# Nanobody changes against an actinomycete DUF5753 domain-containing protein

Target, a DUF5753 domain-containing protein from Actinomycetes (possibly one domain of it): MLSDRRTRHCDHCPRPVRIQSTLLVPRDWFRVDLTQERWRRQLKIFVDKESAKGSASSEVTRTIWTTLRNTAESGLAHGALEFFLKTEVCDSVTLPASLLISLRLIPPELTPQPAELAQRLTVRSGHDTDVGVLELPAGTVVQTRTETTMDFHVHMPGNVGYLHLSFSVPLSGTNSPLGDLCEAIAHSLRWV

Starting nanobody, numbered sequentially along the chain rather than by an antibody scheme: QVQLVESGGGLVQAGDSLRLSCAASGRTKFVRQSGWFRQALGKEREFVAVINRDGDSTYYTDSVKGRFTISRDNAKNTVYLQMNSLKPEDTAVYYCARSWSSSFTYFIRGTAIAYWGQGTQVTVSS

Modelled complex:
């Protein structure tokens, strides 16, 4: 596994926030830095390259591109910083796994405690979503889980918001070896 | 929300048996492992036993091996701990726990536990 170190700050917040963390992501996951101007180009090149390996049609390639681009764009509206894409593509229109990492900086007086966030997510989530509050090495985490997704809302030191790890495992599902790998990635999170 | 309720604790003499039950209410669709921890007065919580969803893999801490048996009834959404040949050192509050993780290592360490029970007291007098 490859160590992935992150330094985060927000120039528009009421006060400067610098949060450093490490996350161990496998070397065969492709990283897209969504803070870079050219992230769409990087993603498109990745999709074209992976589609060529699988001999995907232009229609399949465009569907994959559109899905991933829309995911990244929606994520950017909610503080997404990085997108990791599993490169071992099956013969399908979707990748076997992905990870979207978002930073949600919230003033401490407004940051919900984990139990409150869990309650809000329970109310807002569909009937296919389970919610739990866990203790991981990085601290308290609100986890949500469906058949194909698992989300880790990691309570940040200093009560300044949440680091959100959003995993999608659309082919084999969360109850699978690949789902287990995603869980191990999340458990590797450490604050520096 | 899932609620775990332990029952079957009590006061017994050394050598006696007890059976603990842990019934779950609510949705446990993603639970992969279920088990028991215990905490004696003044000590840290320690792992006791774990069983996977299918019931075909179990693991026990060394001090209870051969005396305790974990089992499950999926139709009742209930996990059991049969405690035989009880010793005074088994005296503790027993907590049931359930995890979404497939890792026994995470379970044994008490990490990644999605649901905890409130505990049931077991007291073994000499």
């Amino acid at each position: 596994m490859l160590s992935d170190r992150r330094t985060r700050h927000c120039d528009h917040c009421p006060r400067p926030v610098r949060i450093q963390s490490t996350l161990l992501v496998p070397r065969d996951w492709f990283r897209v830095d969504l803070t870079q101007e050219r992230w769409r180009r990087q993603l498109k090149i990745f999709v074209d390259k992976e589609s060529a390996k699988g001999s995907a049609s232009s229609e399949v390639t465009r569907t994959i591109w559109t899905t991933l681009r829309n995911t990244a764009e929606s994520g950017l509206a909610h503080g997404a910083l990085e997108f990791f894409l599993k490169t071992e593509v099956c013969d399908s229109v979707t990748l076997p796994a992905s990870l979207l990492i978002s930073l949600r900086l919230i003033p401490p007086e407004l940051t919900p405690q984990p139990a409150e966030l869990a309650q809000r997510l329970t109310v807002r989530s569909g009937h296919d979503t389970d919610v739990g509050v866990l203790e991981l090495p990085a601290g308290t985490v609100v986890q949500t889980r469906t058949e194909t997704t698992m989300d880790f809302h990691v309570h940040m030191p200093g009560n300044v918001g949440y680091l959100h790890l959003s995993f999608s495992v659309p082919l084999s599902g969360t109850n699978s070896p690949l789902g287990d790998l995603c869980e191990a990635i999340a458990h590797s999170l450490r604050w520096v | 929300q899932v609620q775990l309720v332990e029952s079957g604790g009590g006061l017994v003499q050394a050598g006696d048996s007890l059976r603990l039950s842990c019934a779950a209410s609510g949705r446990t669709k993603f639970v992969r492992q279920s088990g028991w921890f215990r905490q004696a007065l003044g000590k840290e919580r320690e792992f006791v036993a774990v069983i996977n969803r299918d019931g075909d893999s179990t693991y026990y801490t060394d001090s209870v091996k051969g005396r305790f048996t974990i089992s499950r009834d999926n139709a009742k959404n209930t996990v059991y701990l049969q405690m035989n040949s009880l010793k005074p050192e088994d005296t503790a509050v027993y907590y049931c726990a359930r995890s979404w993780s497939s890792s026994f290592t995470y379970f044994i360490r008490g990490t990644a536990i999605a649901y905890w029970g409130q505990g049931t007291q077991v007291t073994v007098s000499s």

Every structure and every binding outcome described here is computed; none has been measured.

## 1. p.Lys29Phe

Lys29 sits in CDR1 of the nanobody. In the starting design, which is the first parent, it packs against the target's Glu147 and forms a salt bridge with it. The change replaces this positive side chain with a neutral aromatic one.

The variant is predicted to bind far worse, so the parent stays. The model finds no reliable placement for Phe29 on the target. A likely reason is charge: phenylalanine cannot pair with the acidic Glu147.

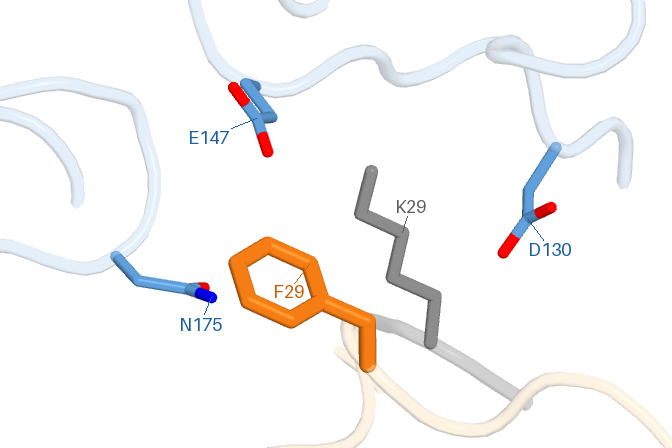
Close-up of p.Lys29Phe with the old side chain in gray, the new one in orange and the target's Asp130, Glu147 and Asn175 in blue. Each close-up shows one of several predicted models, with close polar atoms joined by dashes; the text goes by what most predictions agree on, which may be fewer bonds.

## 2. p.Phe30Ser

Phe30, the next CDR1 residue, lies across four target residues: Asp130, Arg145, Thr146 and Glu147. The change puts a small polar side chain in place of the aromatic ring.

In silico, the serine variant underperforms the parent by a large margin and is dropped. Ser30 has no dependable position in the model. Serine is probably too small to cover the surface that the ring covers.

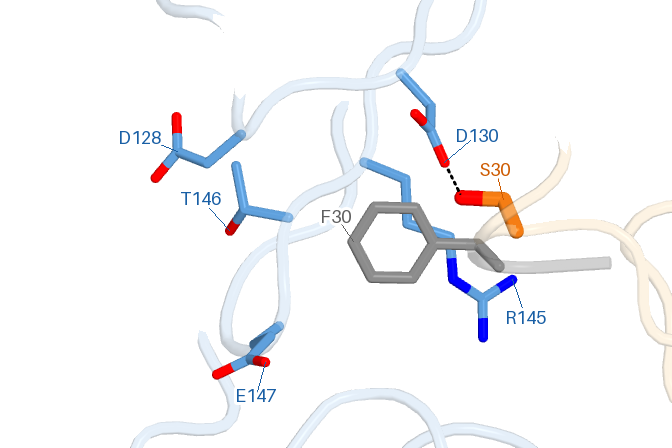
Close-up of p.Phe30Ser beside the target's Asp128, Asp130, Arg145, Thr146 and Glu147.

## 3. p.Ala112Ser

Ala112 is in CDR3, where its backbone hydrogen-bonds with the backbone of the target's Glu135. The change adds a single hydroxyl group to a very small side chain.

Predicted affinity is higher, and p.Ala112Ser is carried forward as part of the new parent. Ser112 makes only light contact with the target's Leu134, Glu183 and His187, and its backbone bond to Glu135 is no longer seen. Next to it, the binder's Thr111 now packs on Pro137 and makes a backbone hydrogen bond to His187. The neighbor's new contacts may account for the gain, though the contacts do not settle it.

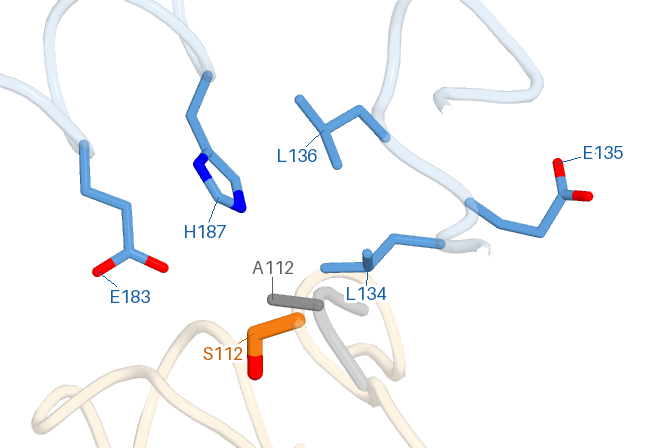
Close-up of p.Ala112Ser with the target's Leu134, Glu135, Leu136, Glu183 and His187.

## 4. p.Phe30Ala

This trial returns to Phe30, which still packs on the target's Asp130, Arg145, Thr146 and Glu147. Alanine is nonpolar like phenylalanine but much smaller.

The alanine variant is expected to be a weaker binder, and the parent is kept. Ala30 only grazes Asp130. Elsewhere in the binder, Arg27 packs on Asp130 and Trp100 on Gly132, while Lys29 no longer packs on Glu147. The lost aromatic surface is the likeliest cause, and the new contacts do not make up for it.

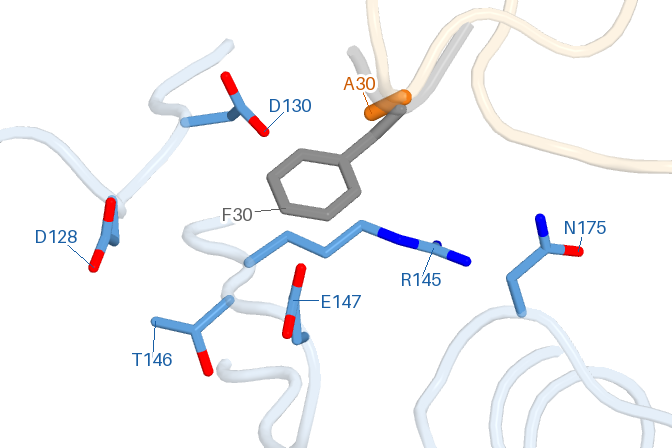
Close-up of p.Phe30Ala near the target's Asp128, Asp130, Arg145, Thr146, Glu147 and Asn175.

## 5. p.Ser102Asp with p.Thr111Leu

Both changes are in CDR3. Ser102 hydrogen-bonds to the target's Asp180; Thr111 packs on Pro137 and makes a backbone hydrogen bond to His187. The first change introduces a negative charge, the second a larger nonpolar side chain.

Together they are predicted to weaken binding greatly, so neither is kept. Asp102 sits close to Asp180, a residue of the same charge. Leu111 packs on the target's Glu135, Leu136 and Pro137, and the binder's Ser112 bonds to Glu135 through its backbone and also to His187. However, Ser101 loses its hydrogen bond to Glu183, and Tyr106 its packing there. Repulsion between the two acids is a plausible cause, but the trial does not separate the changes.

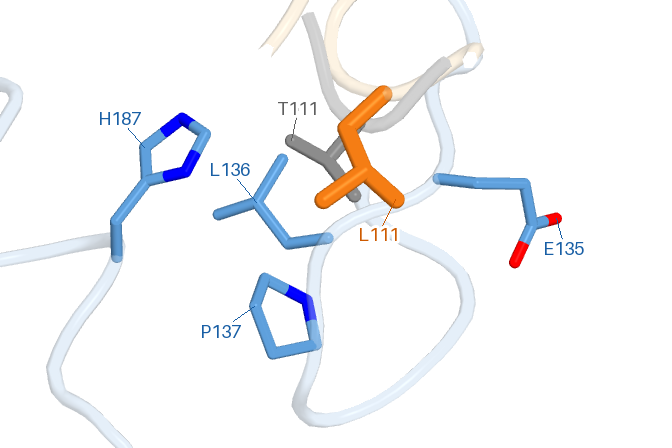
Close-up of p.Thr111Leu with the target's Glu135, Leu136, Pro137 and His187.

## 6. p.Trp100Gly with p.Ser112Gly

Trp100, in CDR3, packs on the target's Asp130, Val131, Gln143 and Arg145. Ser112 lightly touches Leu134, Glu183 and His187. Both become glycine.

The pair does far worse than the parent in silico and is discarded. Neither glycine is placed with any confidence. Glycine has no side chain to replace the broad indole of Trp100, which may matter most, but the two effects cannot be told apart here.

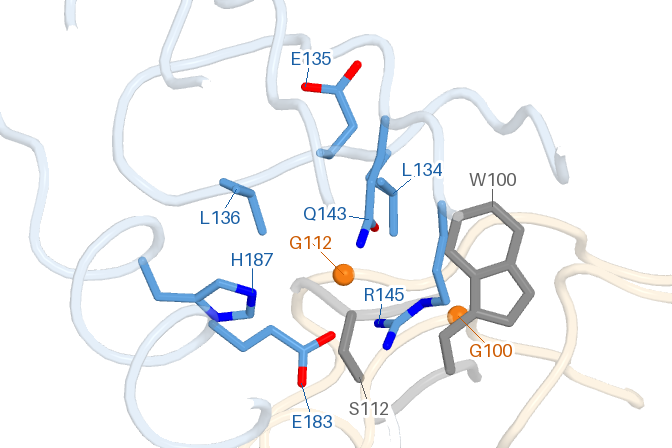
Close-up of p.Trp100Gly and p.Ser112Gly with the target's Leu134, Glu135, Leu136, Gln143, Arg145, Glu183 and His187.

## 7. p.Trp100Lys with p.Ser102His

Trp100 again starts from its packing on the target's Asp130, Val131, Gln143 and Arg145, and Ser102 from its hydrogen bond to Asp180. Lysine brings a flexible positive chain, histidine a larger polar ring.

Predicted affinity is much lower, and the parent is unchanged. The model gives no trustworthy position for either new residue. Lysine lacks an aromatic face and would bring positive charge near the target's Arg145, a reasonable but unproven explanation, since histidine arrived with it.

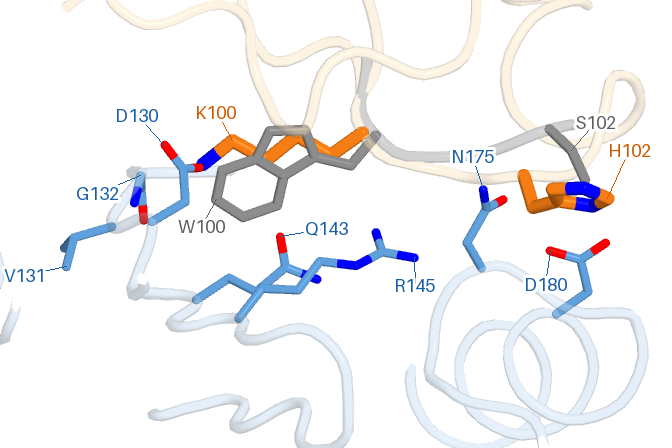
Close-up of p.Trp100Lys and p.Ser102His with the target's Asp130, Val131, Gly132, Gln143, Arg145, Asn175 and Asp180.

## 8. p.Arg27Ser with p.Trp100Gln

Arg27, in CDR1, uses its side chain to hydrogen-bond to the backbone of the target's His127 and Thr129. It also packs on Asp128 and forms a salt bridge with Asp130. Trp100 packs on Asp130, Val131, Gln143 and Arg145. Both changes lead to uncharged polar residues.

This double variant is expected to be a far weaker binder and goes no further. Neither Ser27 nor Gln100 settles into a clear position. Serine cannot supply arginine's charge, nor glutamine tryptophan's aromatic surface; either loss could contribute.

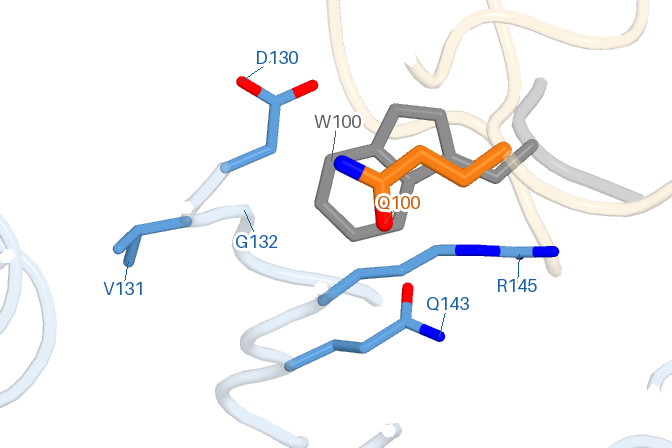
Close-up of p.Trp100Gln with the target's Asp130, Val131, Gly132, Gln143 and Arg145.

## 9. p.Arg27His with p.Ile113Asp

Arg27 has the same contacts as before: the backbone of the target's His127 and Thr129, plus Asp128 and Asp130. Ile113, in CDR3, lightly touches Val133 and Leu134. One change shortens a basic side chain; the other swaps a nonpolar residue for an acid.

The combination is predicted to bind far worse, leaving the parent in place. Both new residues lack a well-defined position. Aspartate puts a charge beside the nonpolar Val133 and Leu134, a likely penalty, although the histidine may share the blame.

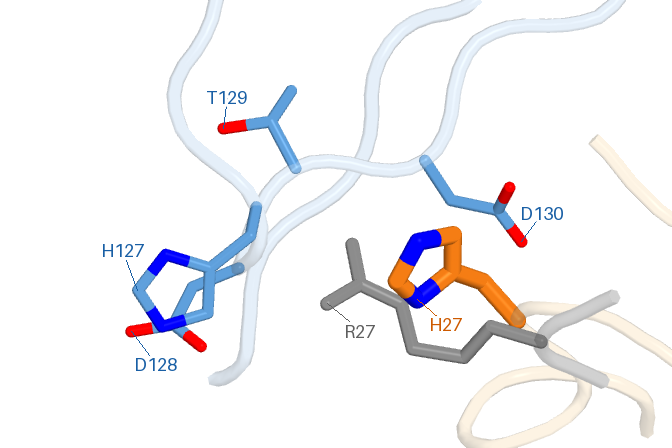
Close-up of p.Arg27His with the target's His127, Asp128, Thr129 and Asp130.

## 10. p.Ser102Asn

Ser102 is changed alone here, starting from its hydrogen bond to the target's Asp180. Asparagine is longer, and still polar and neutral.

The asparagine variant outperforms the parent in silico, and p.Ser102Asn joins p.Ala112Ser in the new parent. Oddly, the modelled contacts look weaker: Asn102 just brushes Asp180 and Glu183, and the hydrogen bond is gone. They do not explain the gain, though a neutral side chain at least avoids repulsion from these two acids.

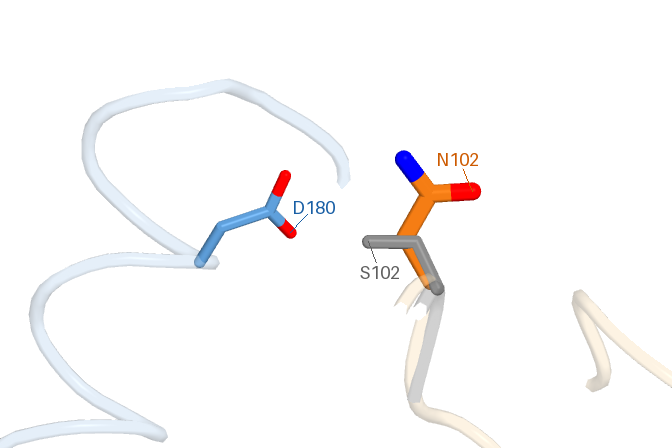
Close-up of p.Ser102Asn facing the target's Asp180.

## 11. p.Trp100Ile

In the current parent, Trp100 packs on the target's Asp130, Val131, Gln143 and Arg145 and makes a backbone hydrogen bond to Arg145. Isoleucine is nonpolar but not aromatic.

The change is predicted to weaken binding severely and is not adopted. Ile100 keeps the backbone bond and packs on Asp130, Val131, Gln143 and Thr144, but no longer on Arg145. In CDR1, Arg27 shifts its packing from Asp128 to His127, Phe30 gains a backbone hydrogen bond to Asp130, Arg32 packs on Arg145, and Lys29 loses Glu147 altogether. The missing aromatic surface is the simplest explanation.

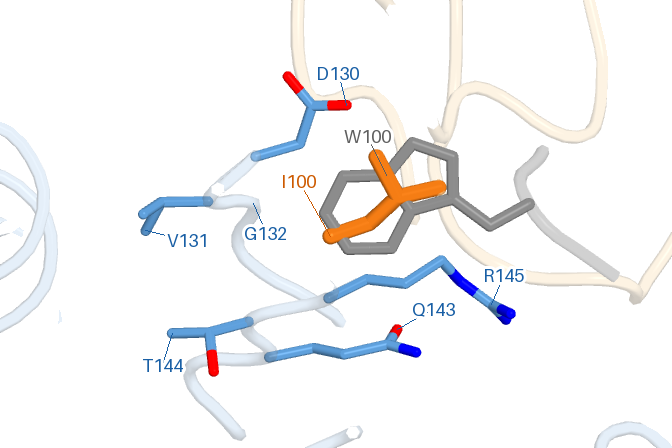
Close-up of p.Trp100Ile with the target's Asp130, Val131, Gly132, Gln143, Thr144 and Arg145.

## 12. p.Arg27Lys with p.Ser101Val

Arg27 holds the backbone of the target's His127 and Thr129, packs on Asp128 and pairs with Asp130. Ser101, in CDR3, hydrogen-bonds to Glu183. Lysine keeps the positive charge; valine removes a hydroxyl.

The parent survives this trial too, as the pair underperforms it in silico by a wide margin. Lys27 keeps only the hydrogen bond to the backbone of His127, and Val101 packs on His187. The binder's Trp100 gains packing on Gly132 and Asn102 a hydrogen bond to Asp180, while Tyr106 loses Glu183 and Thr111 its backbone bond to His187. Valine's side chain cannot hydrogen-bond to Glu183, a probable part of the cost, but the changes are not separated.

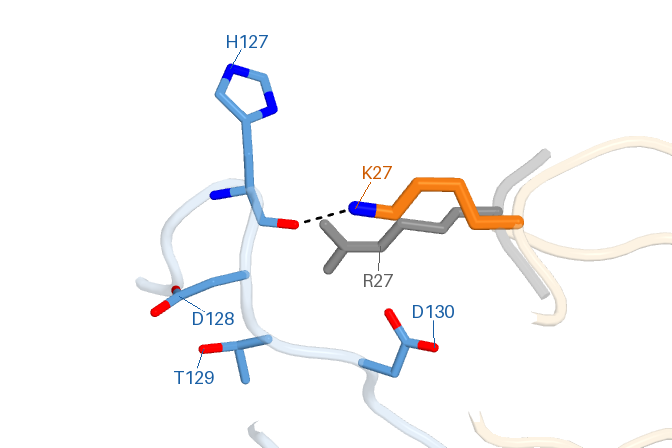
Close-up of p.Arg27Lys with the target's His127, Asp128, Thr129 and Asp130.

## 13. p.Arg32Asn with p.Ser101Glu

Arg32, in CDR1, packs on the target's Asn175 and forms a salt bridge with Asp180. Ser101 hydrogen-bonds to Glu183. The changes remove a positive charge and add a negative one.

Binding is predicted to be far worse, and both changes are dropped. The model cannot place either residue reliably. Glu101 would probably be repelled by the target's Glu183; how much Asn32 adds is unknown.

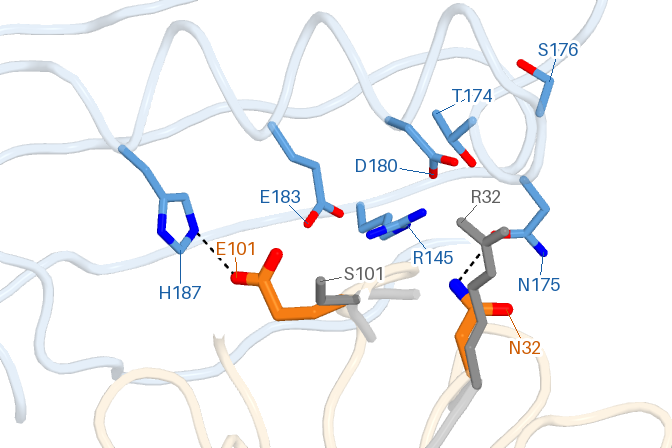
Close-up of p.Arg32Asn and p.Ser101Glu with the target's Arg145, Thr174, Asn175, Ser176, Asp180, Glu183 and His187.

## 14. p.Arg27Tyr

Arg27 is now changed alone. Its contacts are the backbone of the target's His127 and Thr129, along with Asp128 and Asp130. Tyrosine is large and aromatic but uncharged.

The tyrosine variant is expected to be a weaker binder, and the parent stays. Tyr27 makes no lasting contact with the target. Without a positive charge it cannot form the salt bridge with Asp130, which probably explains the loss.

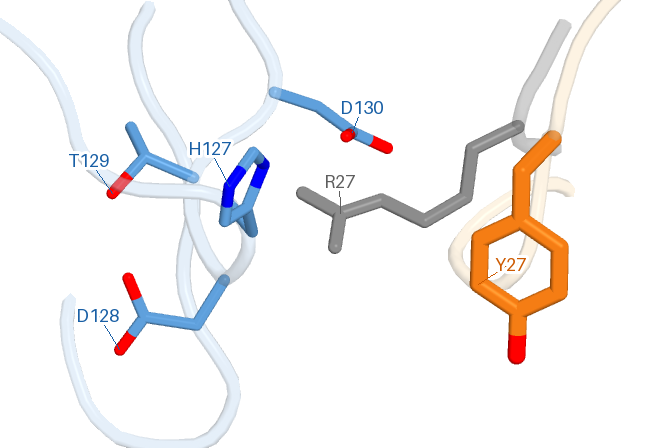
Close-up of p.Arg27Tyr with the target's His127, Asp128, Thr129 and Asp130.

## 15. p.Ser101Val

This trial isolates Ser101, whose parent contact is the hydrogen bond to the target's Glu183. Valine is slightly larger and nonpolar.

On its own, the change is predicted to bind far worse, and it is rejected. Val101 packs on Glu183 without a hydrogen bond. Nearby, the binder's Tyr106 loses its packing on Glu183, and Thr111 loses both Pro137 and its backbone bond to His187. A nonpolar side chain is likely a poor partner for an acid.

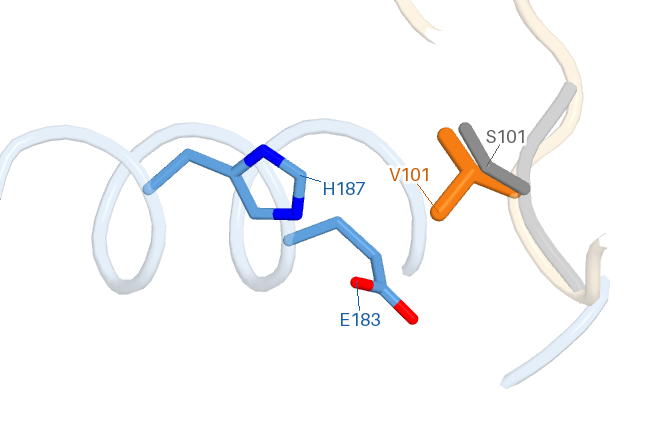
Close-up of p.Ser101Val with the target's Glu183 and His187.

## 16. p.Ser112Leu

Ser112 lightly touches the target's Leu134, Glu183 and His187. Leucine offers far more nonpolar surface.

Predicted affinity is essentially unchanged, so the parent keeps its serine. Leu112 packs on Leu134, Leu136, Glu183 and His187 and regains the backbone bond with Glu135. The binder's Thr111 trades its backbone bond to His187 for a side-chain one. Extra nonpolar packing may be offset by crowding against polar and charged neighbors, but the contacts do not show why the result is level.

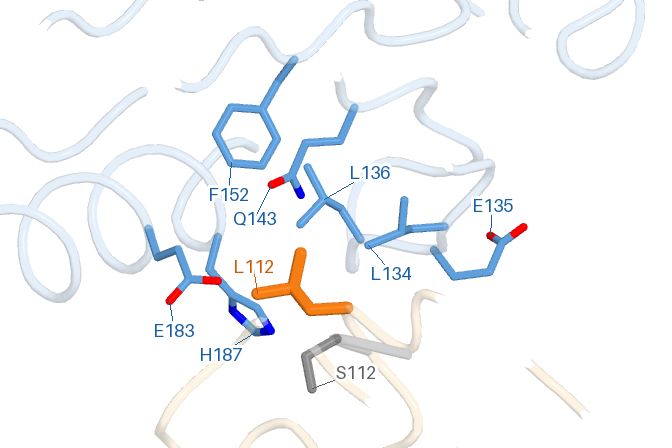
Close-up of p.Ser112Leu with the target's Leu134, Glu135, Leu136, Gln143, Phe152, Glu183 and His187.

## 17. p.Trp100Tyr

Trp100 packs on the target's Asp130, Val131, Gln143 and Arg145, with a backbone hydrogen bond to Arg145. Tyrosine keeps an aromatic ring but is smaller and carries a hydroxyl.

The tyrosine variant falls far below the parent in silico and is set aside. Tyr100 retains the backbone bond and its packing on Asp130, Gln143 and Arg145, but not on Val131. The binder's Phe30 gains a backbone bond to Asp130 and Tyr115 a side-chain bond to the backbone of Val131, while Thr111 loses its backbone bond to His187. The polar hydroxyl may suit the surface near Val131 poorly.

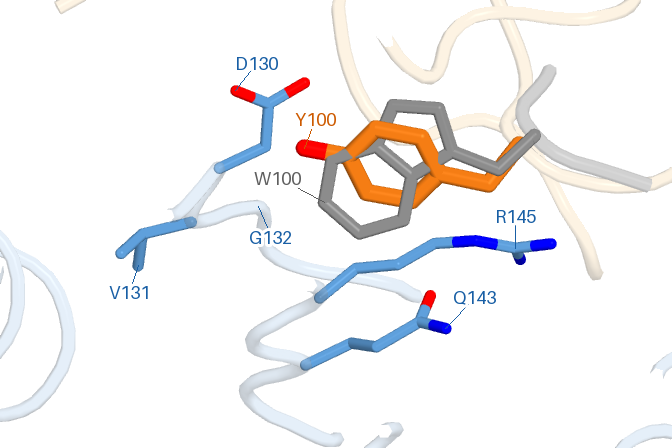
Close-up of p.Trp100Tyr with the target's Asp130, Val131, Gly132, Gln143 and Arg145.

## 18. p.Arg32Met with p.Trp100Phe

Arg32 packs on the target's Asn175 and forms a salt bridge with Asp180. Trp100 packs on Asp130, Val131, Gln143 and Arg145 and makes its backbone bond to Arg145. Methionine is uncharged and flexible; phenylalanine is a smaller, wholly nonpolar aromatic.

The pair is predicted to strengthen binding, and both changes enter the new parent. Met32 still packs on Asn175 but gives up the salt bridge. Phe100 keeps all of tryptophan's contacts and adds Gly132. In the binder, Lys29 and Phe30 each gain a backbone bond to Asp130, and Asn102 bonds to Asn175. In exchange, Arg27 loses Asp128 and Lys29 loses Glu147. Losing Arg32's positive charge near the target's Arg145 may help, but the two changes are not separated.

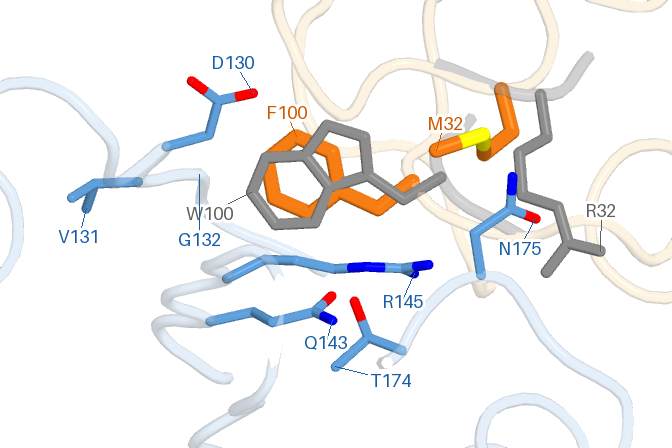
Close-up of p.Trp100Phe and p.Arg32Met with the target's Asp130, Val131, Gly132, Gln143, Arg145, Thr174 and Asn175.

## The final design

The last parent is the overall best. It carries p.Arg32Met, p.Trp100Phe, p.Ser102Asn and p.Ala112Ser, and is predicted to bind far better than the starting nanobody.

Final nanobody: QVQLVESGGGLVQAGDSLRLSCAASGRTKFVMQSGWFRQALGKEREFVAVINRDGDSTYYTDSVKGRFTISRDNAKNTVYLQMNSLKPEDTAVYYCARSFSNSFTYFIRGTSIAYWGQGTQVTVSS

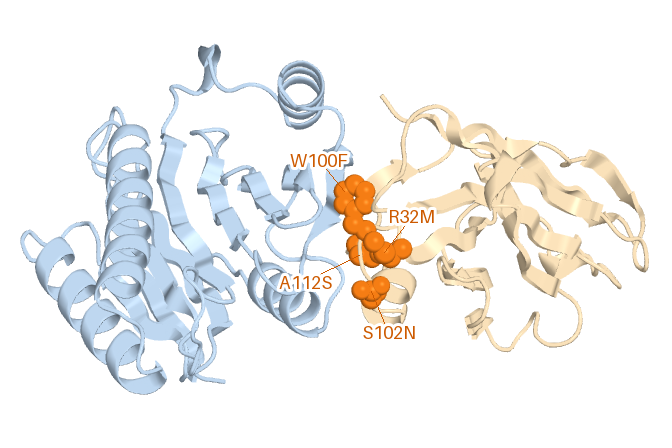
The whole final complex, with the target in pale blue, the binder in pale orange and the side chains that differ from the start as orange spheres.

## What this target wants from a binder

The predictions favor a binder that meets the target's Asp130–Arg145 region with aromatic residues and its acidic Asp180–Glu183 region with small, neutral polar ones.

Position 30 calls for a large aromatic: both smaller residues tried there score worse. Position 100 also favors an aromatic, but not any aromatic. Tryptophan works, tyrosine does not, and phenylalanine works at least alongside Met32. Glycine, lysine and glutamine also fail there, though always with a second change, while isoleucine fails alone.

Near the acids, serine is best kept at position 101, where valine alone is costly. Asparagine is favored at 102. Adding negative charge at either position looks unwise, though both acids were tried only in pairs.

Arginine remains the best choice tried at position 27, yet it makes no confident contact in the final model, so its role there is uncertain. Lysine at 29 is preferred over phenylalanine, although the final design does without its salt bridge to Glu147. The salt bridge from Arg32 to Asp180 also appears dispensable, at least when Phe100 accompanies Met32. Position 112 is more tolerant: serine improves on alanine, and leucine merely matches serine.